# Mutational analysis of a minibinder against UPF0102 protein U2P91_02715

The target was the UPF0102 protein U2P91_02715 from Eubacteriales.

Target sequence: MKTHNLKKGKAGEALAVTFLENINHRICQMNYKKPSGEIDLITQDGDTLVFVEVKYRKNLDYGYPREAVNRAKQKRIAKTALWYLKEKQLDDVSVRFDVIEIYYGLDGEQVINHFENAFSF

Starting binder sequence: SIEKAIAKIMDDLMDIDEMLWYMEQEVKEEEDPDEEKIEELKEMREIIDELIDILLPFRGLNYRIPKR

The predicted pose of the binder on its target:
């Protein structure tokens, strides 16, 4: 039953990786987990360290920014990003928080939307 | 500086939270887990999390505009 959802999760992350690599991001870490939360992808875009949330959207009626990642989720991502910076001893680096949205269009094709700097603090 | 002090405070709070999480797991893995102690550890972690939330805007996780 849940095997179908697991395949979509891994397929979605693989799609996001391919998309980001095609626009010259380097993948630094996948599925970074701490008690504070989880970050789906951590990439390097030039001099900027990018923390990426990958979302599957099934309902086109919802607004993108407000409903995609709420404030509580944004805080959990930020705290988890702080753990990454601490563990890697990264001081004084430019950071950015992006969202990648994946859904099936009306014709059944996969659509990938990339929202750079989707939230900040 | 104030910025360095806030960064140090945040680092220490994050370390304390990790220690509390580890203690919580150890109690859960005991032969007869003390549920009251588990709840007390969770409450302590909630307080730490609130402190981190308050300090988060001052930590400076901002995108920098690259030079031309």
């Amino acid at each position: 039953m849940k095997t179908h959802n697991l395949k979509k999760g891994k397929a979605g992350e693989a799609l996001a990786v391919t998309f980001l690599e095609n626009i010259n991001h380097r993948i630094c870490q996948m599925n970074y987990k701490k008690p504070s939360g989880e970050i789906d992808l951590i990439t390097q875009d030039g001099d900027t360290l990018v923390f990426v949330e990958v979302k599957y959207r099934k309902n086109l009626d919802y607004g993108y920014p407000r409903e995609a990642v709420n404030r509580a989720k944004q805080k959990r991502i930020a705290k988890t990003a702080l753990w990454y910076l601490k563990e890697k001893q990264l001081d004084d680096v430019s950071v950015r928080f992006d969202v990648i949205e994946i859904y099936y269009g009306l014709d059944g094709e996969q659509v990938i939307n990339h929202f750079e700097n989707a939230f900040s603090f | 500086s104030i910025e360095k002090a806030i960064a140090k405070i945040m680092d220490d709070l994050m370390d304390i939270d990790e220690m509390l999480w580890y203690m919580e797991q150890e109690v859960k893995e005991e032969e007869d887990p003390d549920e009251e102690k588990i709840e007390e550890l969770k409450e302590m972690r909630e307080i730490i999390d609130e402190l981190i939330d308050i300090l988060l805007p001052f930590r400076g996780l901002n995108y920098r505009i690259p030079k031309r």

All structures and binding outcomes described here were computed predictions, not measurements.

## Trial 1. p.Tyr63Pro

Tyr63, in the loop after the binder's second helix, lay against target Thr48 and Arg96 and shared a backbone hydrogen bond with target Val95. Under p.Tyr63Pro, interaction with the target was predicted to be strongly favored, and the variant became the running best.

Proline only grazed target Ser94, Val95 and Asn117, but binder Met14 and Arg64 gained contact with target Lys86 and Val93, respectively. Since proline restricts the backbone, the benefit may have come from shaping the loop.

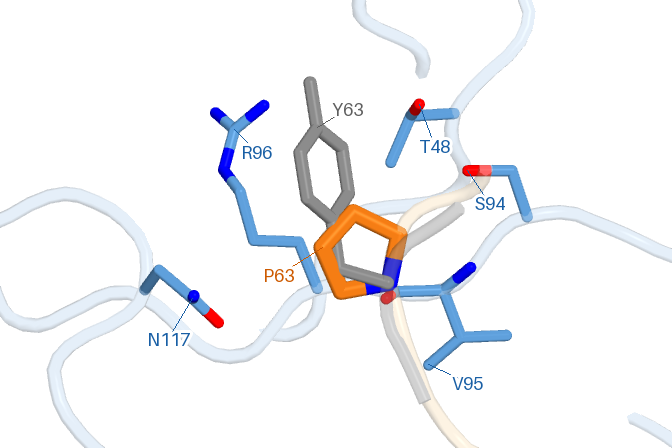
Binder p.Tyr63Pro near target Thr48, Ser94, Val95, Arg96 and Asn117, with the old side chain gray, the new one orange and target residues blue. The close-ups each come from a single predicted structure, whose polar contacts are dashed; the description keeps to bonds found in a majority of the models.

## Trial 2. p.Asp11Phe/p.Asp53Glu/p.Arg64Asp

Binder Asp11, in the first helix, touched target Lys86, while Asp53, in the second, formed salt bridges with target Lys75 and Lys79. Binder loop residue Arg64 engaged target Asp92, Val93 and Ser94. Judging by the prediction, these mutations probably impaired binding severely, and they were discarded.

No reliable binding pose emerged. Charge repulsion beside target Asp92 was a plausible cause, although no mutation could be singled out.

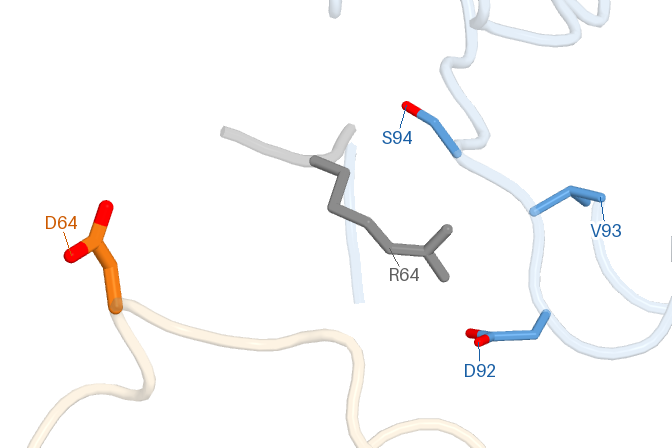
Binder p.Arg64Asp, laid onto the earlier pose, beside target Asp92, Val93 and Ser94.

## Trial 3. p.Leu56Phe

Leu56, in the binder's second helix, rested against target Lys75, Ala78 and Phe121. In the model, p.Leu56Phe likely disfavored complex formation by a wide margin, so leucine stayed.

The ring reached target Ala78, Leu82, Phe97 and Phe121. However, binder Ile52 and Asp53 lost their packing and salt bridge, respectively, with target Lys79, and binder Arg59 left target Leu82. In this background, the extra bulk seemed to disturb neighboring contacts.

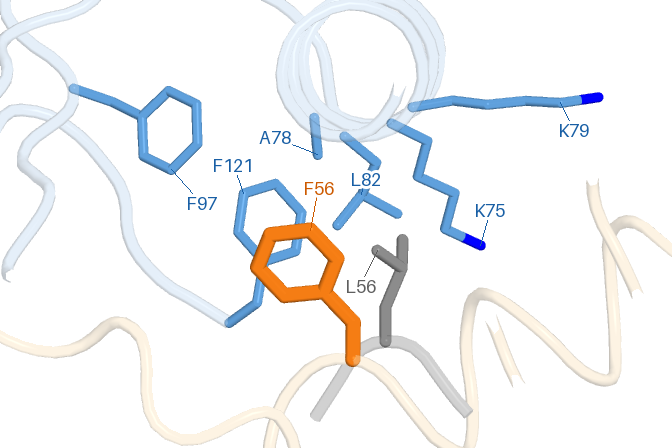
Binder p.Leu56Phe among target Lys75, Ala78, Lys79, Leu82, Phe97 and Phe121.

## Trial 4. p.Pro63Asp

Binder Pro63 made only glancing contact with target Ser94, Val95 and Asn117. Modeling suggested that, upon p.Pro63Asp, the binder lost much of its affinity, and proline was kept.

Aspartate found no steady partner. Binder Asn62 lost its backbone hydrogen bond with target Val95, and binder Arg64 lost a hydrogen bond and packing with target Asp92. Proline had apparently been positioning both neighbors.

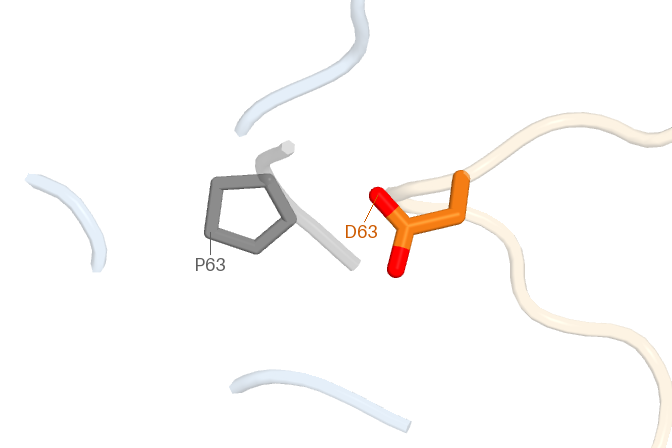
Binder p.Pro63Asp, with the old binder laid onto the new pose and no target residue close enough to draw.

## Trial 5. p.Pro63Glu

Glutamate next replaced the same lightly contacting binder proline. Per the model, binding after p.Pro63Glu moved sharply downward relative to the running best, which was retained.

Glutamate brushed target Val95, and the same flanking contacts disappeared. A new hydrogen bond from binder Asn62 to the backbone of target Phe121 suggested a rearranged loop.

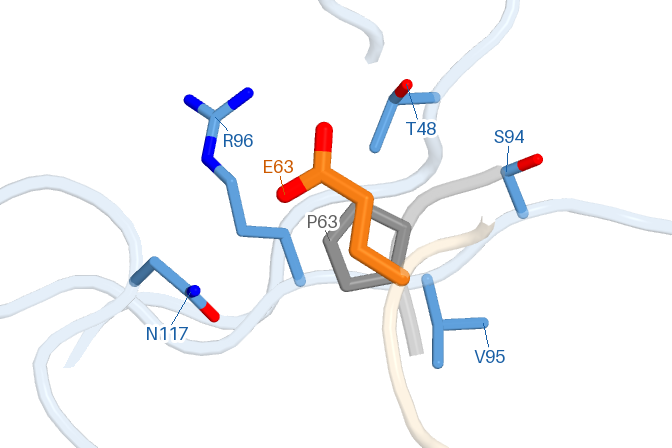
Binder p.Pro63Glu near target Thr48, Ser94, Val95, Arg96 and Asn117.

## Trial 6. p.Met10Ser/p.Asp53Glu/p.Pro63Lys

In the binder, first-helix Met10 grazed target Leu82, Asp53 paired with target Lys75 and Lys79, and Pro63 skimmed target Val95. Once these mutations were made, the binder was expected to grip far more loosely than the running best, and none was kept.

The pose shifted. Binder Ser10 still grazed target Leu82, Glu53 paired only with target Lys75, and Lys63 had no steady partner. The familiar loop contacts vanished, consistent with loss of the proline, though the other mutations may have contributed.

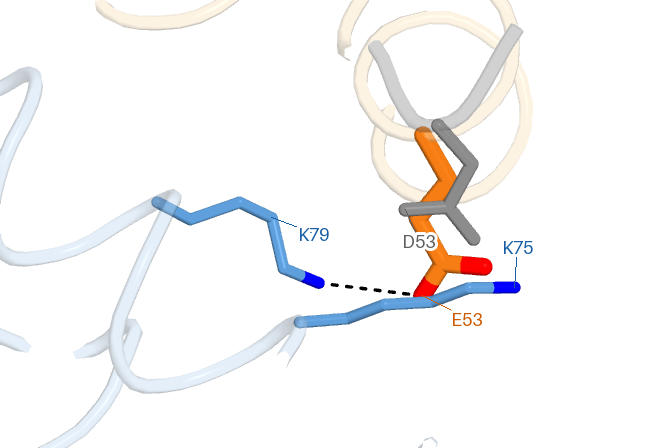
Binder p.Asp53Glu beside target Lys75 and Lys79.

## Trial 7. p.Pro63Ala

Small, uncharged alanine replaced binder Pro63 where it brushed target Ser94, Val95 and Asn117. Under p.Pro63Ala, interaction was predicted to be strongly disfavored, and proline remained.

Alanine made no lasting contact, and binder Asn62 and Arg64 suffered the same losses. Charge alone therefore could not explain the series. Tyrosine, aspartate, glutamate and alanine all fared far worse than proline, pointing to its backbone constraint.

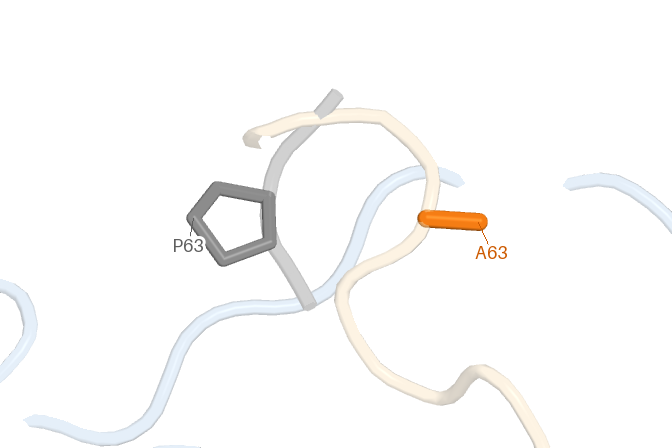
Binder p.Pro63Ala, with the old binder laid onto the new pose and no target residue within drawing range.

## Trial 8. p.Arg64Tyr

Binder Arg64 formed a salt bridge with target Asp92 and packed and hydrogen-bonded along target Asp92, Val93 and Ser94. By the prediction, p.Arg64Tyr probably impaired binding, so it was dropped.

Tyrosine kept only a faint contact with target Ser94. A neutral, rigid ring presumably could not replace a flexible, positive side chain beside this acidic loop.

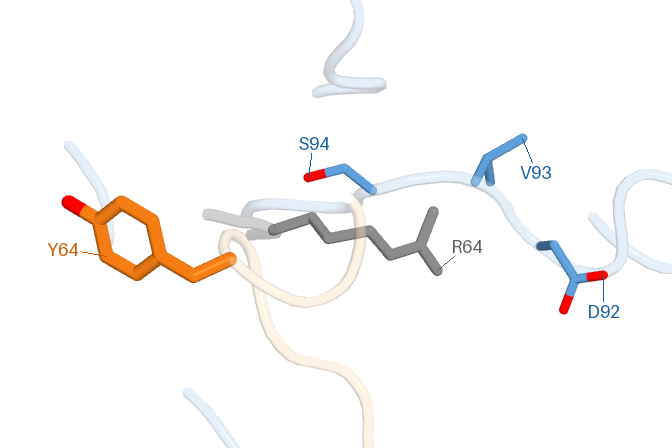
Binder p.Arg64Tyr beside target Asp92, Val93 and Ser94.

## Trial 9. p.Leu56Lys

Lysine replaced binder Leu56, which lay against target Lys75, Ala78 and Phe121. As modeled, p.Leu56Lys likely disfavored complex formation greatly, and it was rejected.

The binder could not be placed with confidence, so no new contacts could be read. Burying a charge in a largely nonpolar site was the probable difficulty.

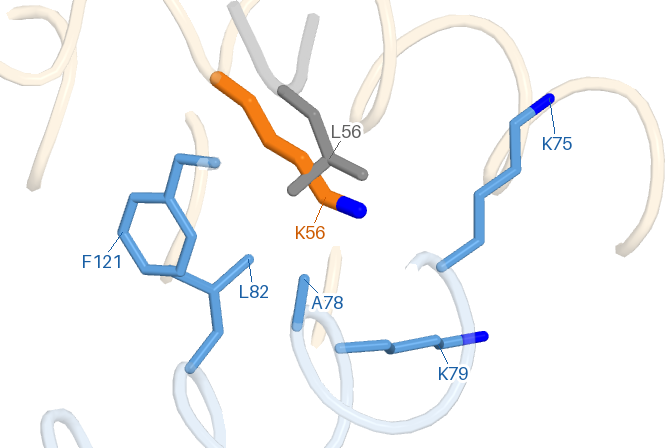
Binder p.Leu56Lys with target Lys75, Ala78, Lys79, Leu82 and Phe121.

## Trial 10. p.Met14Leu

Met14, in the binder's first helix, contacted Leu82, Trp83 and Lys86 on the target helix. Modeling suggested that, upon p.Met14Leu, the binder gained affinity, and the mutation joined the running best.

Leucine kept those partners and added target Lys79, which exchanged its salt bridge with binder Asp53 for one with binder Asp17, although the like-charged binder Arg45 also came close. Binder Met10 settled against target Leu82. The branched, less flexible side chain may have seated the helices more snugly.

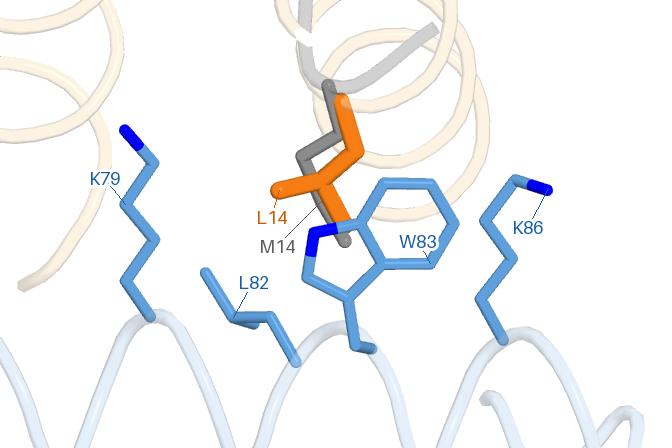
Binder p.Met14Leu against target Lys79, Leu82, Trp83 and Lys86.

## Trial 11. p.Asp11Phe

Binder Asp11, which touched target Lys86, was now mutated alone. Per the model, binding after p.Asp11Phe fell far below the running best, and aspartate stayed.

Phenylalanine met target Leu85 and Lys86, but binder Met10, Leu14 and Asp17 lost interactions with target Leu82, Lys86 and Lys79, respectively. A small acidic residue seemed better suited beside the lysine than an aromatic ring.

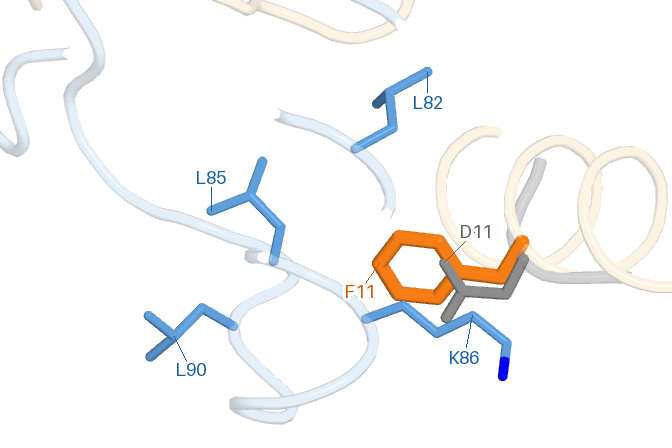
Binder p.Asp11Phe near target Leu82, Leu85, Lys86 and Leu90.

## Trial 12. p.Glu18Trp

Glu18, in the binder's first helix, leaned on target Trp83. Once p.Glu18Trp was made, the binder was expected to grip about as tightly as the running best, and the mutation was not adopted.

Tryptophan touched both target Pro35 and Trp83. Loss of the salt bridge between binder Asp17 and target Lys79 may have offset the added packing.

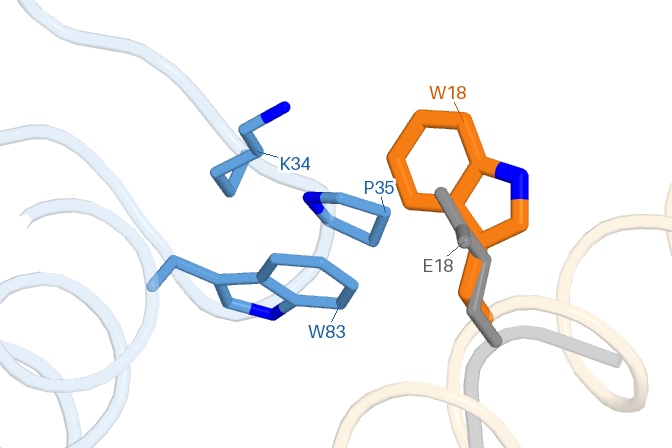
Binder p.Glu18Trp near target Lys34, Pro35 and Trp83.

## Trial 13. p.Pro57Lys

Pro57, late in the binder's second helix, lightly touched target Phe121. Under p.Pro57Lys, interaction was predicted to be disfavored, so proline was retained.

Lysine found no stable partner. Binder Leu56 parted from target Ala78, and binder Arg59 from target Leu82 and the Leu90 backbone. This proline, too, may have served mainly to position its neighbors.

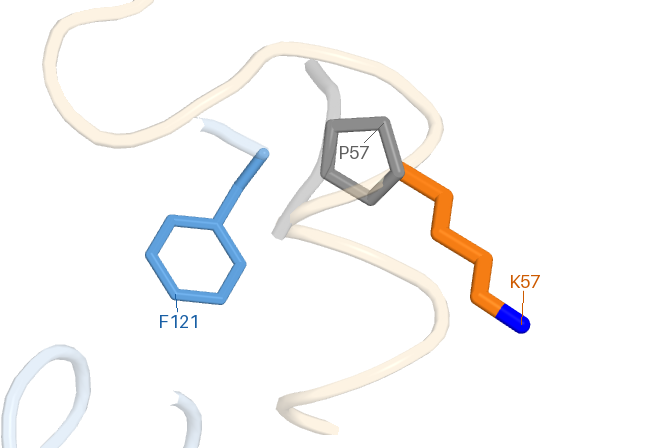
Binder p.Pro57Lys beside target Phe121.

## Trial 14. p.Asp11Trp

Tryptophan replaced binder Asp11 against target Lys86. According to the prediction, p.Asp11Trp probably impaired binding, and it was set aside.

The ring reached target Lys86, Gln89 and Asp91 with no losses elsewhere, so the contacts did not explain the decline. As with phenylalanine, removing a negative charge near the lysine may have mattered.

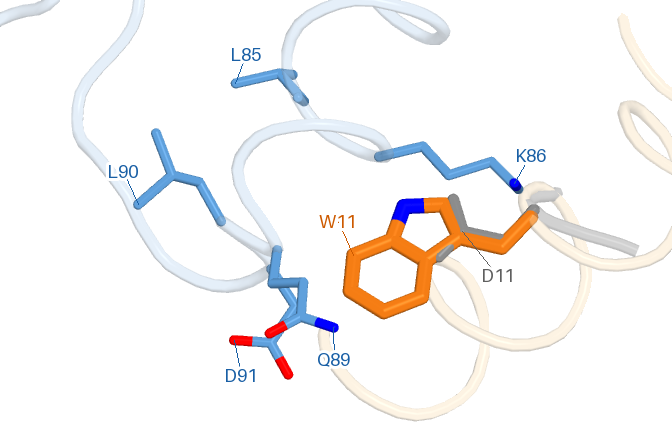
Binder p.Asp11Trp among target Leu85, Lys86, Gln89, Leu90 and Asp91.

## Trial 15. p.Ala7Arg

Ala7, in the binder's first helix, just reached target Asp91. In the model, p.Ala7Arg likely left complex formation unaffected, and the running best stood.

Arginine lay against target Asp91 without forming a salt bridge, while binder Arg59 lost its hydrogen bonds to the target backbone at Leu90 and Asp91. One arginine appeared simply to displace the other.

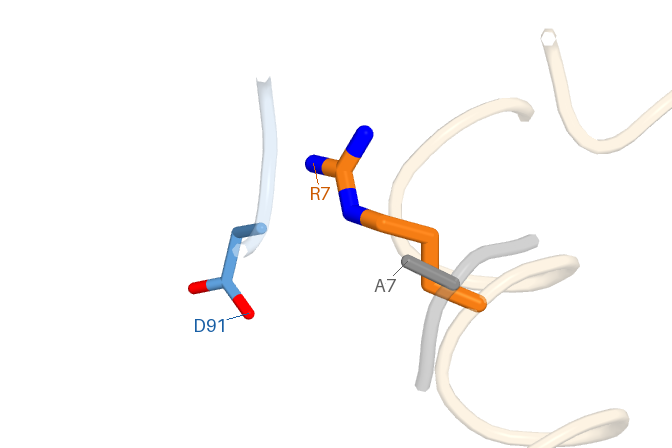
Binder p.Ala7Arg beside target Asp91.

## Trial 16. p.Glu3Arg/p.Glu18Leu/p.Trp21Tyr

Along the binder's first helix, Glu3 had no steady partner, Glu18 touched target Trp83, and Trp21 rested on target Pro35. Modeling suggested that, upon these mutations, the binder gained affinity, and all three were carried forward.

Binder Arg3 formed a salt bridge with target Asp92, binder Leu18 spanned target Pro35 and Trp83, and binder Tyr21 preserved the contact with target Pro35. Charge pairing and nonpolar packing could both have helped, but their shares were not separable.

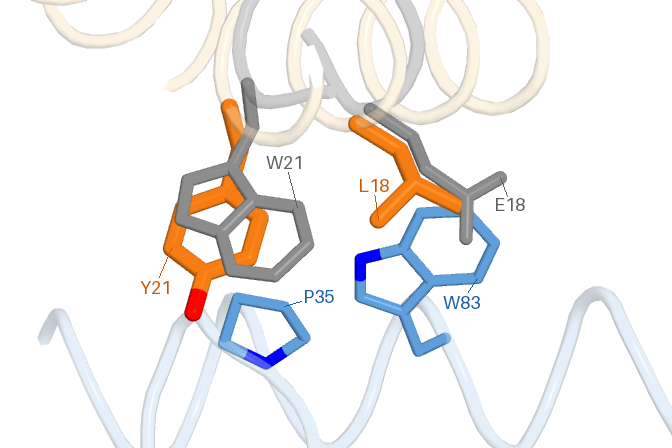
Binder p.Glu18Leu/p.Trp21Tyr against target Pro35 and Trp83.

## Trial 17. p.Leu56Phe

Binder Leu56 now contacted target Ala78, Leu82 and Phe121. Per the model, binding after p.Leu56Phe moved neither clearly up nor down relative to the running best, so leucine stayed.

The ring added target Phe97, and binder Leu61 gained target Leu85 and Val93, while binder Ala7, Leu14 and Pro57 lost contacts. The contrast with trial 3 suggested dependence on background, perhaps because the salt bridge from binder Asp53 to target Lys79 was no longer there to lose.

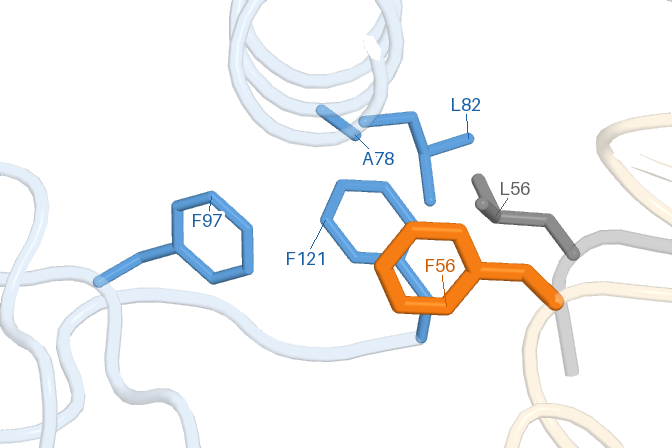
Binder p.Leu56Phe among target Ala78, Leu82, Phe97 and Phe121.

## Trial 18. p.Asp11Phe/p.Asp53Glu/p.Arg59Ser

Binder Asp11 touched target Lys86, and binder Asp53 paired with target Lys75. Arg59, in the binder's second helix, lay on target Leu82 and hydrogen-bonded to the target backbone at Leu90 and Asp91. With these mutations, the binder was expected to grip more loosely than the running best, and they were discarded.

The pose shifted. Binder Phe11 met target Leu85, Lys86 and Asp91, and binder Glu53 kept the salt bridge, but binder Ser59 had no steady partner and Arg3 lost its pairing with target Asp92. Serine was probably too short to replace arginine, though p.Asp11Phe had also fared poorly alone.

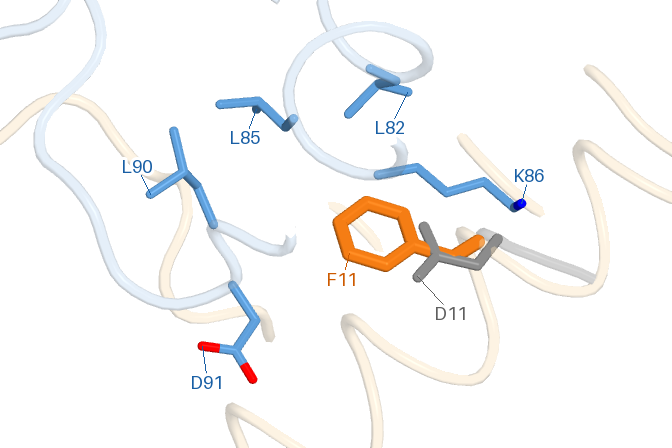
Binder p.Asp11Phe near target Leu82, Leu85, Lys86, Leu90 and Asp91.

## Trial 19. p.Asp15Val/p.Tyr21Asp/p.Gly60Tyr

In the binder, first-helix Asp15 paired with target Lys86, Tyr21 rested on target Pro35, and loop residue Gly60 skimmed target Val93. Under this variant, interaction was predicted to be disfavored, and the running best was unchanged.

Binder Val15 lacked the salt bridge and Asp21 had no steady contact. Binder Tyr60 entered the target's nonpolar patch around Leu82, Val95 and Phe97, while binder Leu61 left target Val95. The losses apparently outweighed the new packing, but individual effects remained unresolved.

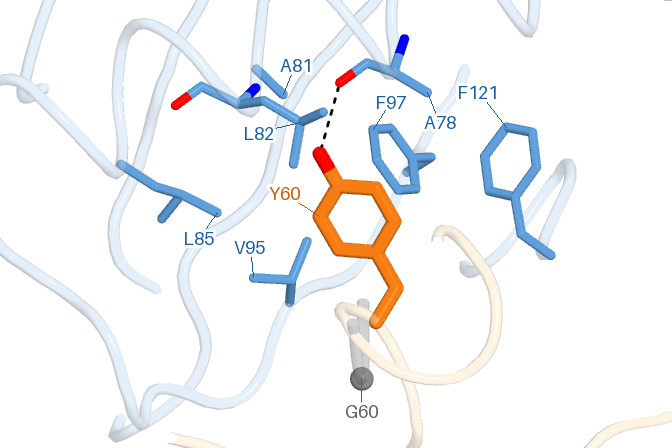
Binder p.Gly60Tyr among target Ala78, Leu82, Leu85, Val95, Phe97 and Phe121.

## The final design and the target's preferences

The best design came from trial 16 and carried p.Glu3Arg/p.Met14Leu/p.Glu18Leu/p.Trp21Tyr/p.Tyr63Pro. It was predicted to bind far better than the starting design, with a confidently modeled interface.

Final binder sequence: SIRKAIAKIMDDLLDIDLMLYYMEQEVKEEEDPDEEKIEELKEMREIIDELIDILLPFRGLNPRIPKR

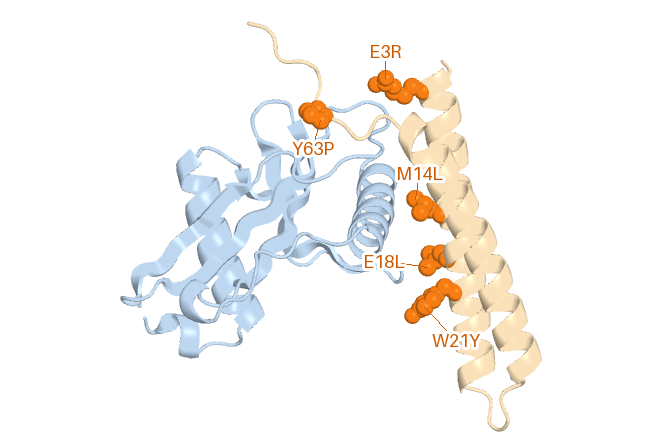
The final complex, with the target pale blue, the binder pale orange and side chains differing from the start as orange spheres.

The predictions favored a nonpolar center of moderately sized side chains: binder Leu14 against target Leu82 and Trp83, and binder Leu56 and Leu61 over target Ala78, Leu82, Val95, Phe97 and Phe121. Binder Leu18 and Tyr21 extended this surface to target Pro35, although they were supported only jointly with Arg3.

Around that center, the favored design mostly matched charges. Binder Asp11, Asp15, Asp17, Asp49 and Asp53 faced target Lys75, Lys79 and Lys86, while binder Arg3, Arg59 and Arg64 engaged the acidic target loop from Leu90 to Ser94. Proline was preferred at binder position 57 and especially at 63, apparently for its effect on neighboring contacts.

In the binder, the predictions argued against aromatic rings at position 11, lysine at 56 or 57, and replacing Pro63 or Arg64. Phenylalanine at 56 was neutral at best, and larger side chains that reached more of the target were not reliably favored.